# Binding a Mixed Surface on Ribosomal Protein L19

A site that mixes hydrophobic side chains with charges and exposed backbone poses a double problem: a binder must cover the greasy parts without depriving polar groups of their hydrogen bonds. Here that site lay on 50S ribosomal protein L19 from Prevotella, and the binder was a 71-residue miniprotein. All structures and binding outcomes below were computed, not measured.

Target sequence: MREKLLLVIALAFVQLNMLAQTQEHSDNPLVVIDGMAVNDSILQVSQTEMLSDSAKQIVARRLDCLNSYAIDTIIVVDKAAAEKVILCKPNTSGIILITTNSLAELELMIDGKRRKPRKRITIIDALYFPEYFATALSKSLHRKKIKKMELLIHKGTVSPERKSMVVITTK

Starting binder: MPLRVVRRDRFNINLEIDDQLIQLDLIVDELEDGSLRIDAERYRYDPDRGSFEFVGRSTVPLPPGANVYRR

This is the structural model for those sequences.
């Protein structure tokens, strides 16, 4: 368990560095979710799609881990404006800034007890930013070792205020 | 008569441009007419110093309808 977790963290660290490093080689916009850049394999969207009335539904469907009620803001920055924002001429067709609200946040259960995470952690972090997720989660573990971890994803709209949960066993 | 800010969002974005690690600090203000103003600060990681160093700043206006809030 411990060795496999350390290996997963190390591989995730390499993947996060590659993720941050690859954002500038596409004709698609640079997409940012809650301050973290995502590549096309995580979320590929166009400016036209993000300006439509269905933009939040499109994002939620393509991420496939939350419902559209968890999407707070979508801001489209066209190519000309993006060049000024980045202070250079990136090889992108603009920037799409996406924020999530509290419905994207994970509830934390450790050894059968609900805990308040010490850092904001979303379902997107758990699925797509595993180094950040592991680092943020470790602050709530107080040096305990993870024996088992289960991610319970809630993306349904029937009870839209329900949150996804990470369930951890340390003993 | 300057327009009032009705909403402010902050973003801290880490990315790589041309093999350089970049951090963008954005303040995105929504003004009362629905337009946006983006105040951007750019930092570049200097591996020799082990720190992010300020590169520059800009202010970028976007007209009303350039975004999709809470749809």

The binder's strands initially lay across target strand residues such as Leu30, Ile75 and Leu97, and against a target helix bearing Ala81, Lys84, Val85 and Ile86. Its C-terminus reached toward target Lys56. In each round, a script made substitutions in the template, meaning the best design so far.

## The fifth strand and the central sheet

Round 1 introduced R42K and Y69W. Put simply, the pair was predicted to make the binder stick more tightly. In the fifth strand, binder Tyr69 had rested on target Thr73 and Ile75; Trp69 instead met target Lys56, Ile71 and Ile74, pairing backbones with Ile74. Binder Lys42 kept arginine's hydrogen bond to the target's Ile86 backbone but not that to Leu87.

The broader indole plausibly suited this strand edge, although the pose shifted and neither substitution was tested alone. Both entered the template.

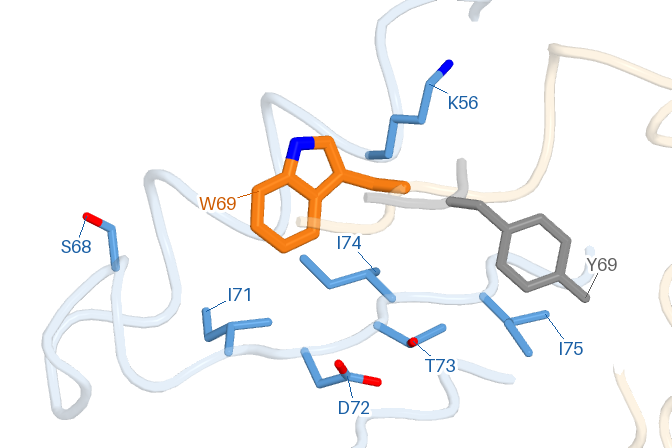
Y69W, with the old side chain gray, the new one orange, and target residues including Lys56, Ile71 and Ile74 blue. The close-ups each come from a single predicted structure, whose polar contacts are dashed; some don't hold up in repeat predictions, and the text doesn't count them.

Round 2 tried L26I and G65W. What they did, basically, was sharply reduce predicted binding. In the second strand, binder Ile26 retained target Val85 but lost Leu97. In the loop, binder Gly65 had hydrogen-bonded through its backbone to target Lys56, whereas Trp65 found no lasting partner. The loop may have needed glycine's flexibility. Neither substitution was kept.

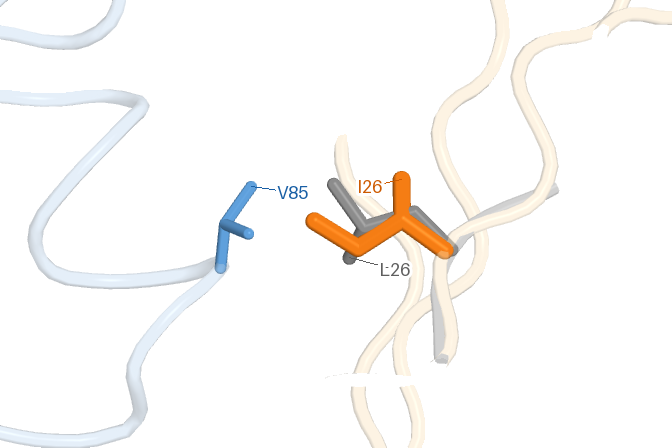
L26I beside target Val85, with the old binder laid onto the new pose.

Round 3 combined R7M, F11M and I38M. Afterward, the binder showed a large loss in computed affinity relative to the template. Binder Met7 gave up arginine's salt bridge to target Asp72 and hydrogen bond to Thr73. Also in the first strand, Met11 traded target Gly35 and Thr99 for Ile75, while third-strand Met38 added target Val77. The pose shifted, perhaps because flexible methionines defined the surface less firmly. The template stood.

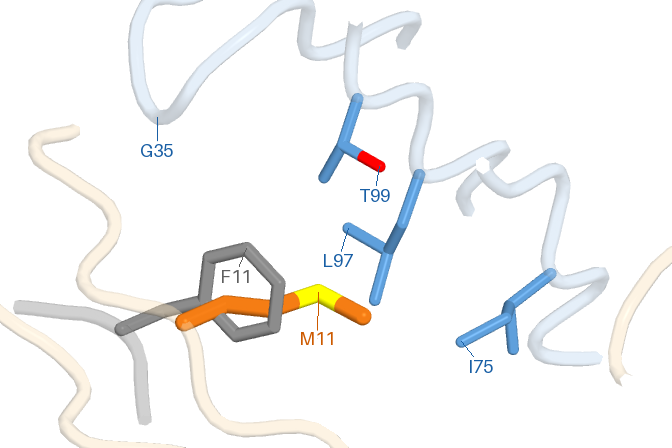
F11M among target Gly35, Ile75, Leu97 and Thr99.

## The target helix and its flanks

Round 4 placed S58T and V60A in the fourth strand. In their presence, modelled binding appeared greatly diminished. Binder Ser58 had hydrogen-bonded to the backbone of target Lys84; Thr58 leaned on target Leu87 instead. Binder Ala60 no longer reached target Val85, and the pose moved. Both polar and nonpolar holds on the helix seemed to suffer, and the pair was dropped.

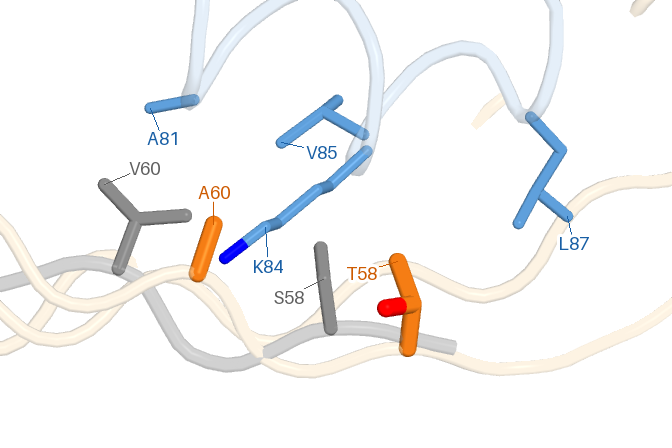
V60A and S58T with target Ala81, Lys84, Val85 and Leu87.

Round 5 brought N12S, G56I and V68R. Simply put, the binder was expected to stick far less tightly, and the set was discarded. Binder Ser12 only grazed target Gly35, as asparagine had, and binder Ile56 gained packing against target Leu87. Binder Arg68, like valine, merely brushed the area around target Lys56 and Ile74. These contacts did not explain the loss.

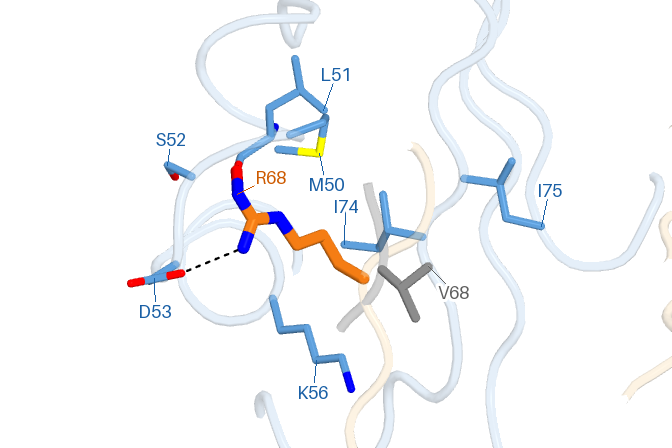
V68R near target Leu51, Asp53, Lys56 and Ile74.

Round 6 tested L24I and L36V. Their basic effect was to cut predicted binding steeply. Binder Ile24 still lay against target Ile86, but the shorter Val36 in the third strand lost target Ile75. Binder Lys42 also lost its bond to the target's Ile86 backbone. Even conservative swaps change shape, and branching nearer the main chain may have disturbed the fit. The template remained.

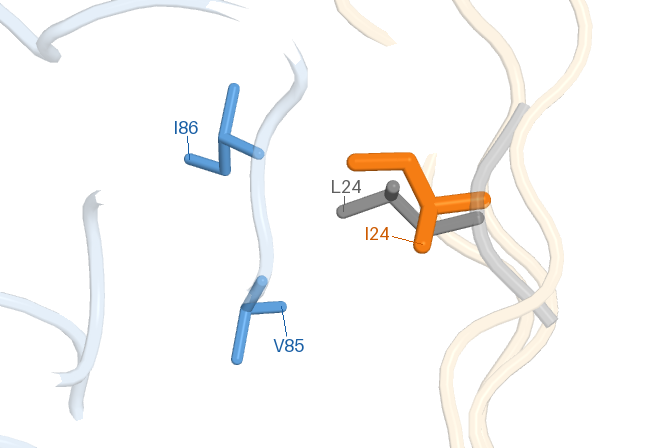
L24I beside target Val85 and Ile86.

Round 7 made K42F, S58L and N67M. After these, predicted affinity fell far below the template's, and no reliable pose emerged. Binder Lys42, Ser58 and Asn67 had hydrogen-bonded to the target backbone at Ile86, Lys84 and Val76, respectively. None of the new side chains could donate such a bond, a likely reason for the loss. None was retained.

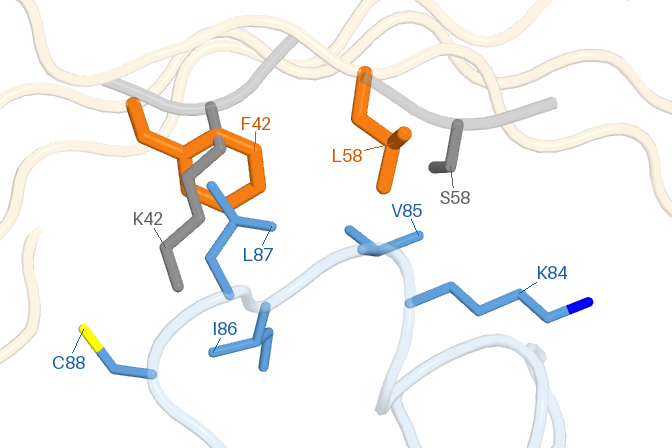
K42F and S58L with target residues Lys84 through Cys88.

## The loop facing target Lys56 and the supporting strands

Round 8 introduced N14K, L36Q and A66F. With these present, computed binding appeared much weaker, and the binder could not be placed with confidence. Binder Asn14 had only skimmed target Ala37, and binder Ala66 target Asp53 and Lys56, while binder Leu36 had covered target Ile75. A polar glutamine there may have been costly, but the cause remained uncertain. All were set aside.

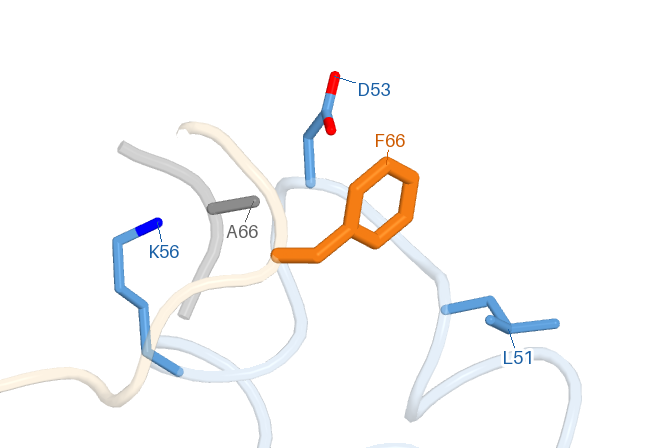
A66F near target Leu51, Asp53 and Lys56, with the variant laid onto the earlier pose.

Round 9 combined S58D, G65W and V68Q. In plain terms, they made the modelled binder hold much less tightly. Binder Trp65 and Gln68 both reached target Leu51 in a shifted pose, and Gln68 paired backbones with target Ile74. However, the hydrogen bonds from binder positions 42, 58 and 65 disappeared. Aspartate normally cannot donate a hydrogen bond as serine does, which may have loosened the hold on the helix. The template was unchanged.

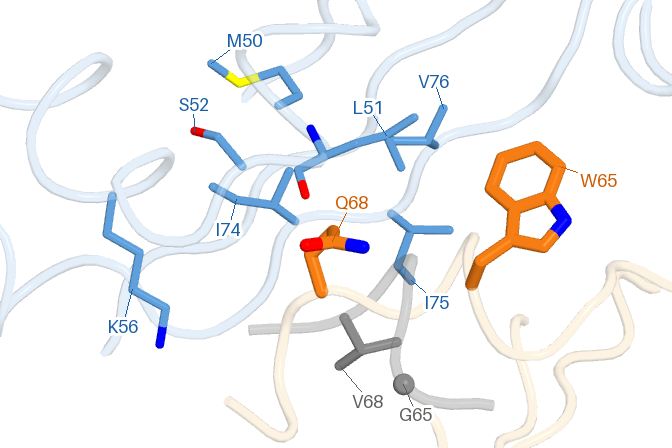
V68Q and G65W with target Leu51, Lys56 and Ile74.

Round 10 tried R7W, E16I and A66R. What they did, in essence, was boost predicted binding. Binder Arg66 formed a backbone hydrogen bond to target Lys56, which alanine had scarcely contacted. Nearby, binder Trp69 gained packing on target Asp72 and Thr73, and binder Arg71 on Asp72.

Neither Trp7 nor Ile16 of the binder made steady contact, and binder Leu36 eased off target Ile75. The Arg7 salt bridge was therefore dispensable here, cautioning against blaming it alone for round 3. A better-seated C-terminal segment may explain the gain, and all three substitutions joined the template.

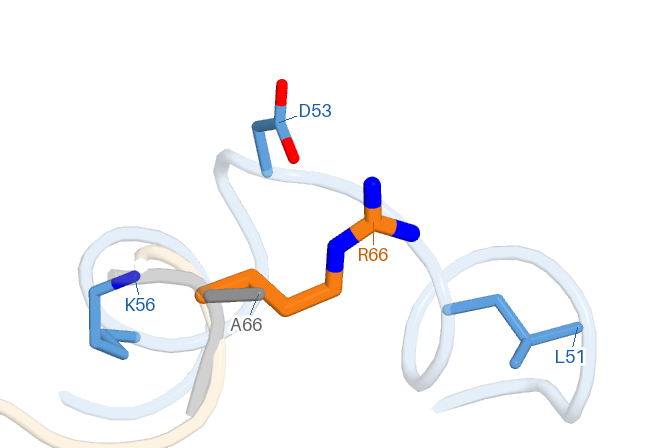
A66R beside target Leu51, Asp53 and Lys56.

Round 11 made R66Y, V68L and R70A. Afterward, the binder showed much lower computed affinity than the new template. Binder Tyr66 hydrogen-bonded to target Val76 and Asp78, and binder Leu68 paired backbones with target Ile74. Yet binder Asn67 and Trp69 lost their own bonds to Val76 and Ile74, and Ala70 let go of target Thr73. The new pairing apparently displaced a better one, and the set was not kept.

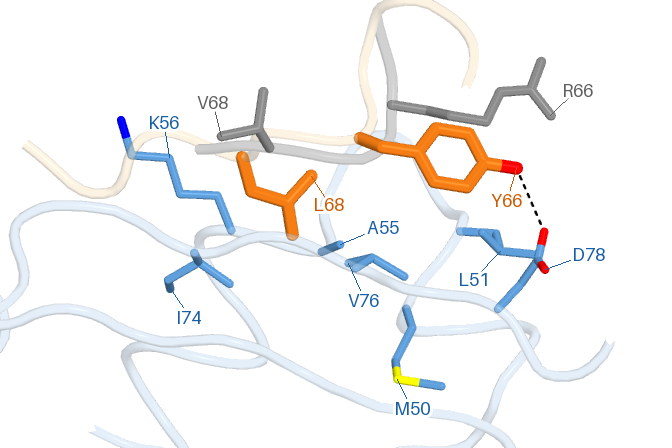
R66Y and V68L with target Leu51, Ile74, Val76 and Asp78, the old binder overlaid on the new pose.

Round 12 tested I17L, R66P and N67Q. In their presence, predicted binding appeared strongly diminished. Binder Leu17 drew back from target Cys88. Binder Pro66, lacking a backbone NH, lost the bond to target Lys56 and settled against Ser52 and Asp53. Binder Gln67 kept backbone pairing with target Val76 but lost asparagine's additional hydrogen bond, suggesting that side-chain length mattered. The template stood.

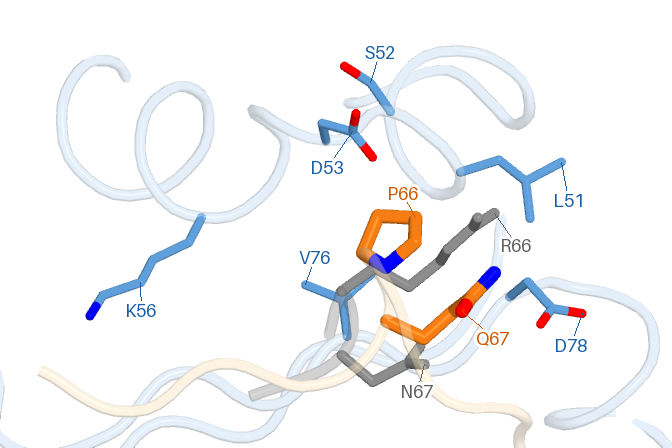
R66P and N67Q near target Ser52, Asp53, Lys56 and Val76.

## The hydrophobic face and its rim

Round 13 introduced F11W, I13F and V60I. Put simply, these were predicted to make the binder stick less tightly. Binder Trp11 left target Ile75 and spread onto Val32, Gly35 and Ile98; binder Phe13 added target Leu97; and binder Ile60 kept valine's partners. Elsewhere, binder Ile38 lost target Val85, and binder Arg71 its salt bridge to target Asp72. Extra bulk may have unsettled more distant contacts, and it was not adopted.

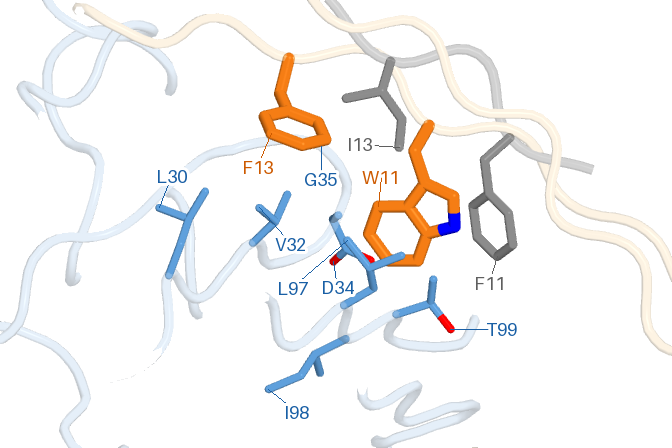
F11W and I13F among target Val32, Gly35, Leu97 and Thr99.

Round 14 paired K42E with R66F. Basically, they reduced modelled binding. Binder Glu42 hydrogen-bonded to the target backbone at Leu87 and Cys88 instead of Ile86, consistent with exchanging a donor for an acceptor. Binder Phe66 lost the bond to target Lys56, and binder Ala40 came off target Val85. New contacts at target Ala20 and Gln21 apparently did not compensate, and the pair was dropped.

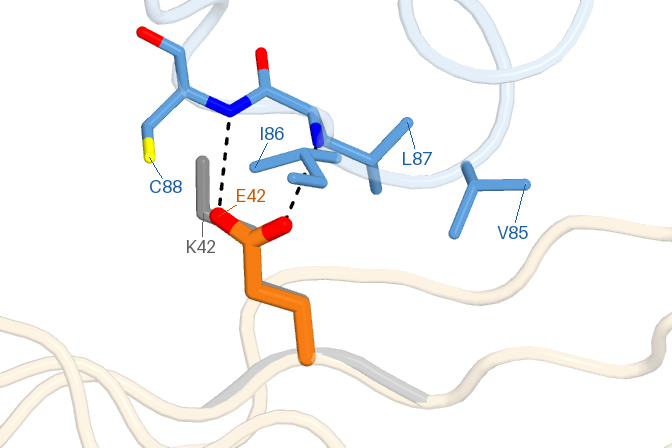
K42E with target Val85 through Cys88, the old binder overlaid on the new pose.

Round 15 combined I38L, A40G and L62M. After these, expected affinity lay far below the template's. Binder Leu38 kept target Val77 and Val85, and binder Met62 made firmer contact with target Val77 and Ala81. Binder Gly40, however, had no methyl to offer Val85, and binder Arg66 and Arg71 lost their Lys56 hydrogen bond and Asp72 salt bridge to the target. Glycine may also have destabilized the third strand. None was carried forward.

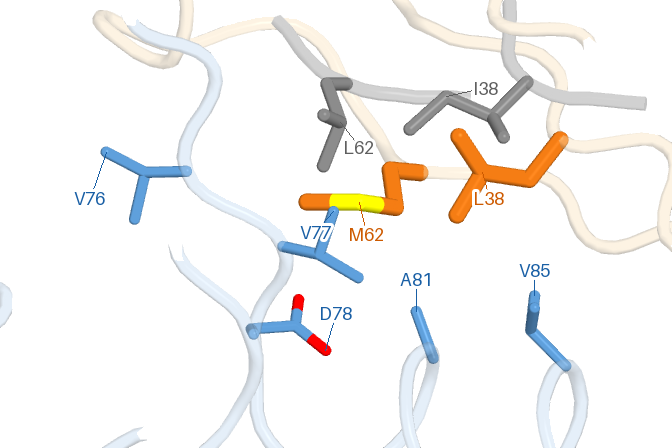
L62M and I38L beside target Val77, Ala81 and Val85.

Round 16 tried L36M and L62A. With both present, computed binding appeared greatly weakened. Binder Met36 regained target Ile75, but Ala62 lost leucine's light contacts around target Val77. The pose shifted, separating binder Val60 from target Val85 and breaking the loop's backbone bonds to target Lys56 and Val76. Binder Leu62 may have braced the adjoining loop. The template stayed.

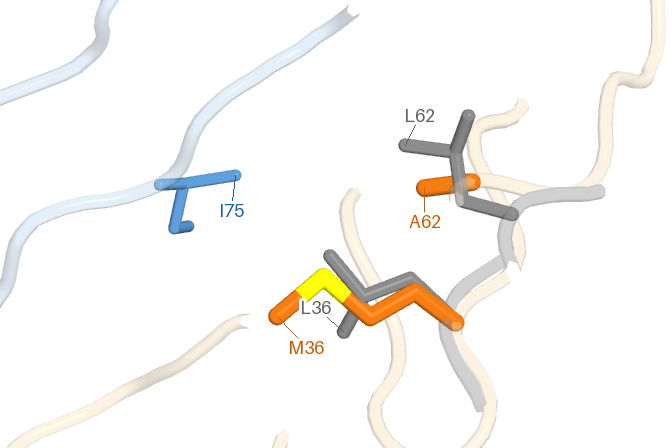
L62A and L36M with target Ile75, the old binder laid onto the new pose.

Round 17 made L15R, A40R and R66I. In short, the binder was predicted to stick far less tightly, with no trustworthy pose. Binder Leu15 and Ala40 had faced target Leu30 and Val85, nonpolar partners probably ill suited to long, charged arginines. Binder Arg66 had bonded to target Lys56, but the effect of replacing it could not be separated. All were discarded.

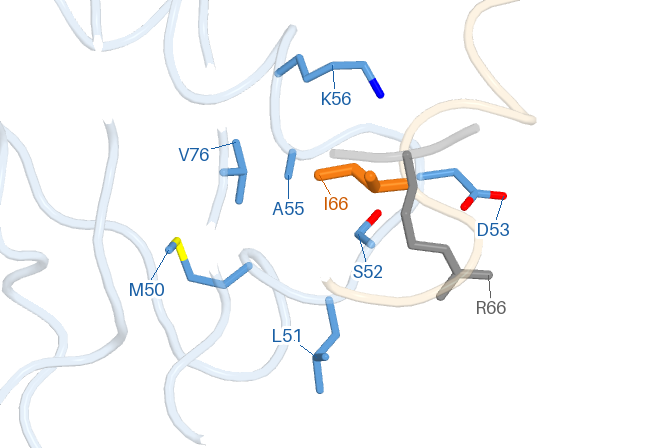
R66I near target Leu51, Asp53 and Lys56, with the variant laid onto the earlier pose.

## The C-terminal segment

Round 18 introduced V68F, R70P and R71K. What they did, basically, was greatly reduce predicted binding. Binder Phe68 gained packing against target Lys56, but binder Pro70 lost target Thr73, and Lys71 kept none of arginine's contacts, including the salt bridge to target Asp72. Binder Arg66 bonded to target Val76 in place of binder Asn67. Proline, a poor strand residue, plausibly disrupted the pairing, and the template was retained.

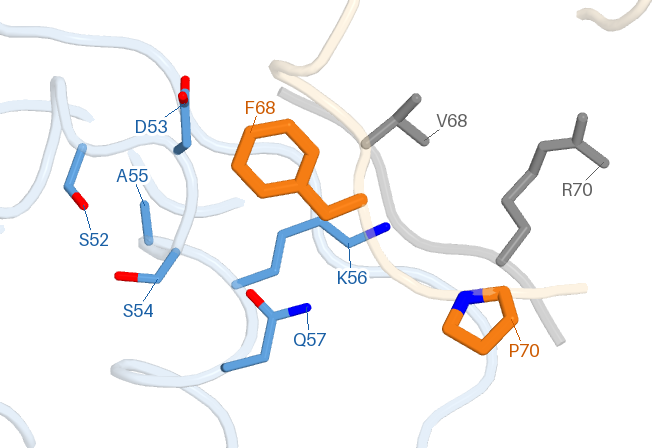
V68F and R70P with target Ser52 through Gln57, the old binder overlaid on the new pose.

## The whole interface

The best design came from round 10 and carried R7W, E16I, R42K, A66R and Y69W. Its predicted binding was far better than the start's, and its interface was modelled with confidence.

Final binder: MPLRVVWRDRFNINLIIDDQLIQLDLIVDELEDGSLRIDAEKYRYDPDRGSFEFVGRSTVPLPPGRNVWRR

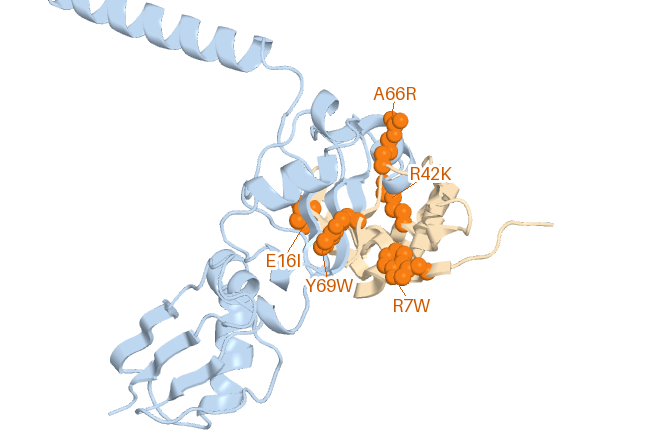
The final complex, with the target pale blue, the binder pale orange, and side chains that differ from the start as orange spheres.

The predictions favored a nonpolar binder face of closely matched sizes: Phe11 against target Ile75, Leu97 and Thr99; aliphatic side chains at binder positions 13, 15, 17, 24 and 28; and binder Ile38, Ala40 and Val60 around target Val85. At the rim, they favored hydrogen-bond donors for the target's backbone, namely binder Lys42, Ser58 and Asn67. Toward the C-terminus, they favored Arg66 with its backbone bond to target Lys56, a large aromatic Trp69 pairing with target Ile74, and Arg70 and Arg71 meeting target Thr73 and Asp72.

Because substitutions always came in groups, these preferences remained inferences. The predictions argued against charging, enlarging or hollowing out the nonpolar face, removing the rim's donors, or placing proline in the C-terminal segment. Above all, they disfavored new contacts gained at the expense of the established hydrogen bonds to the target's backbone.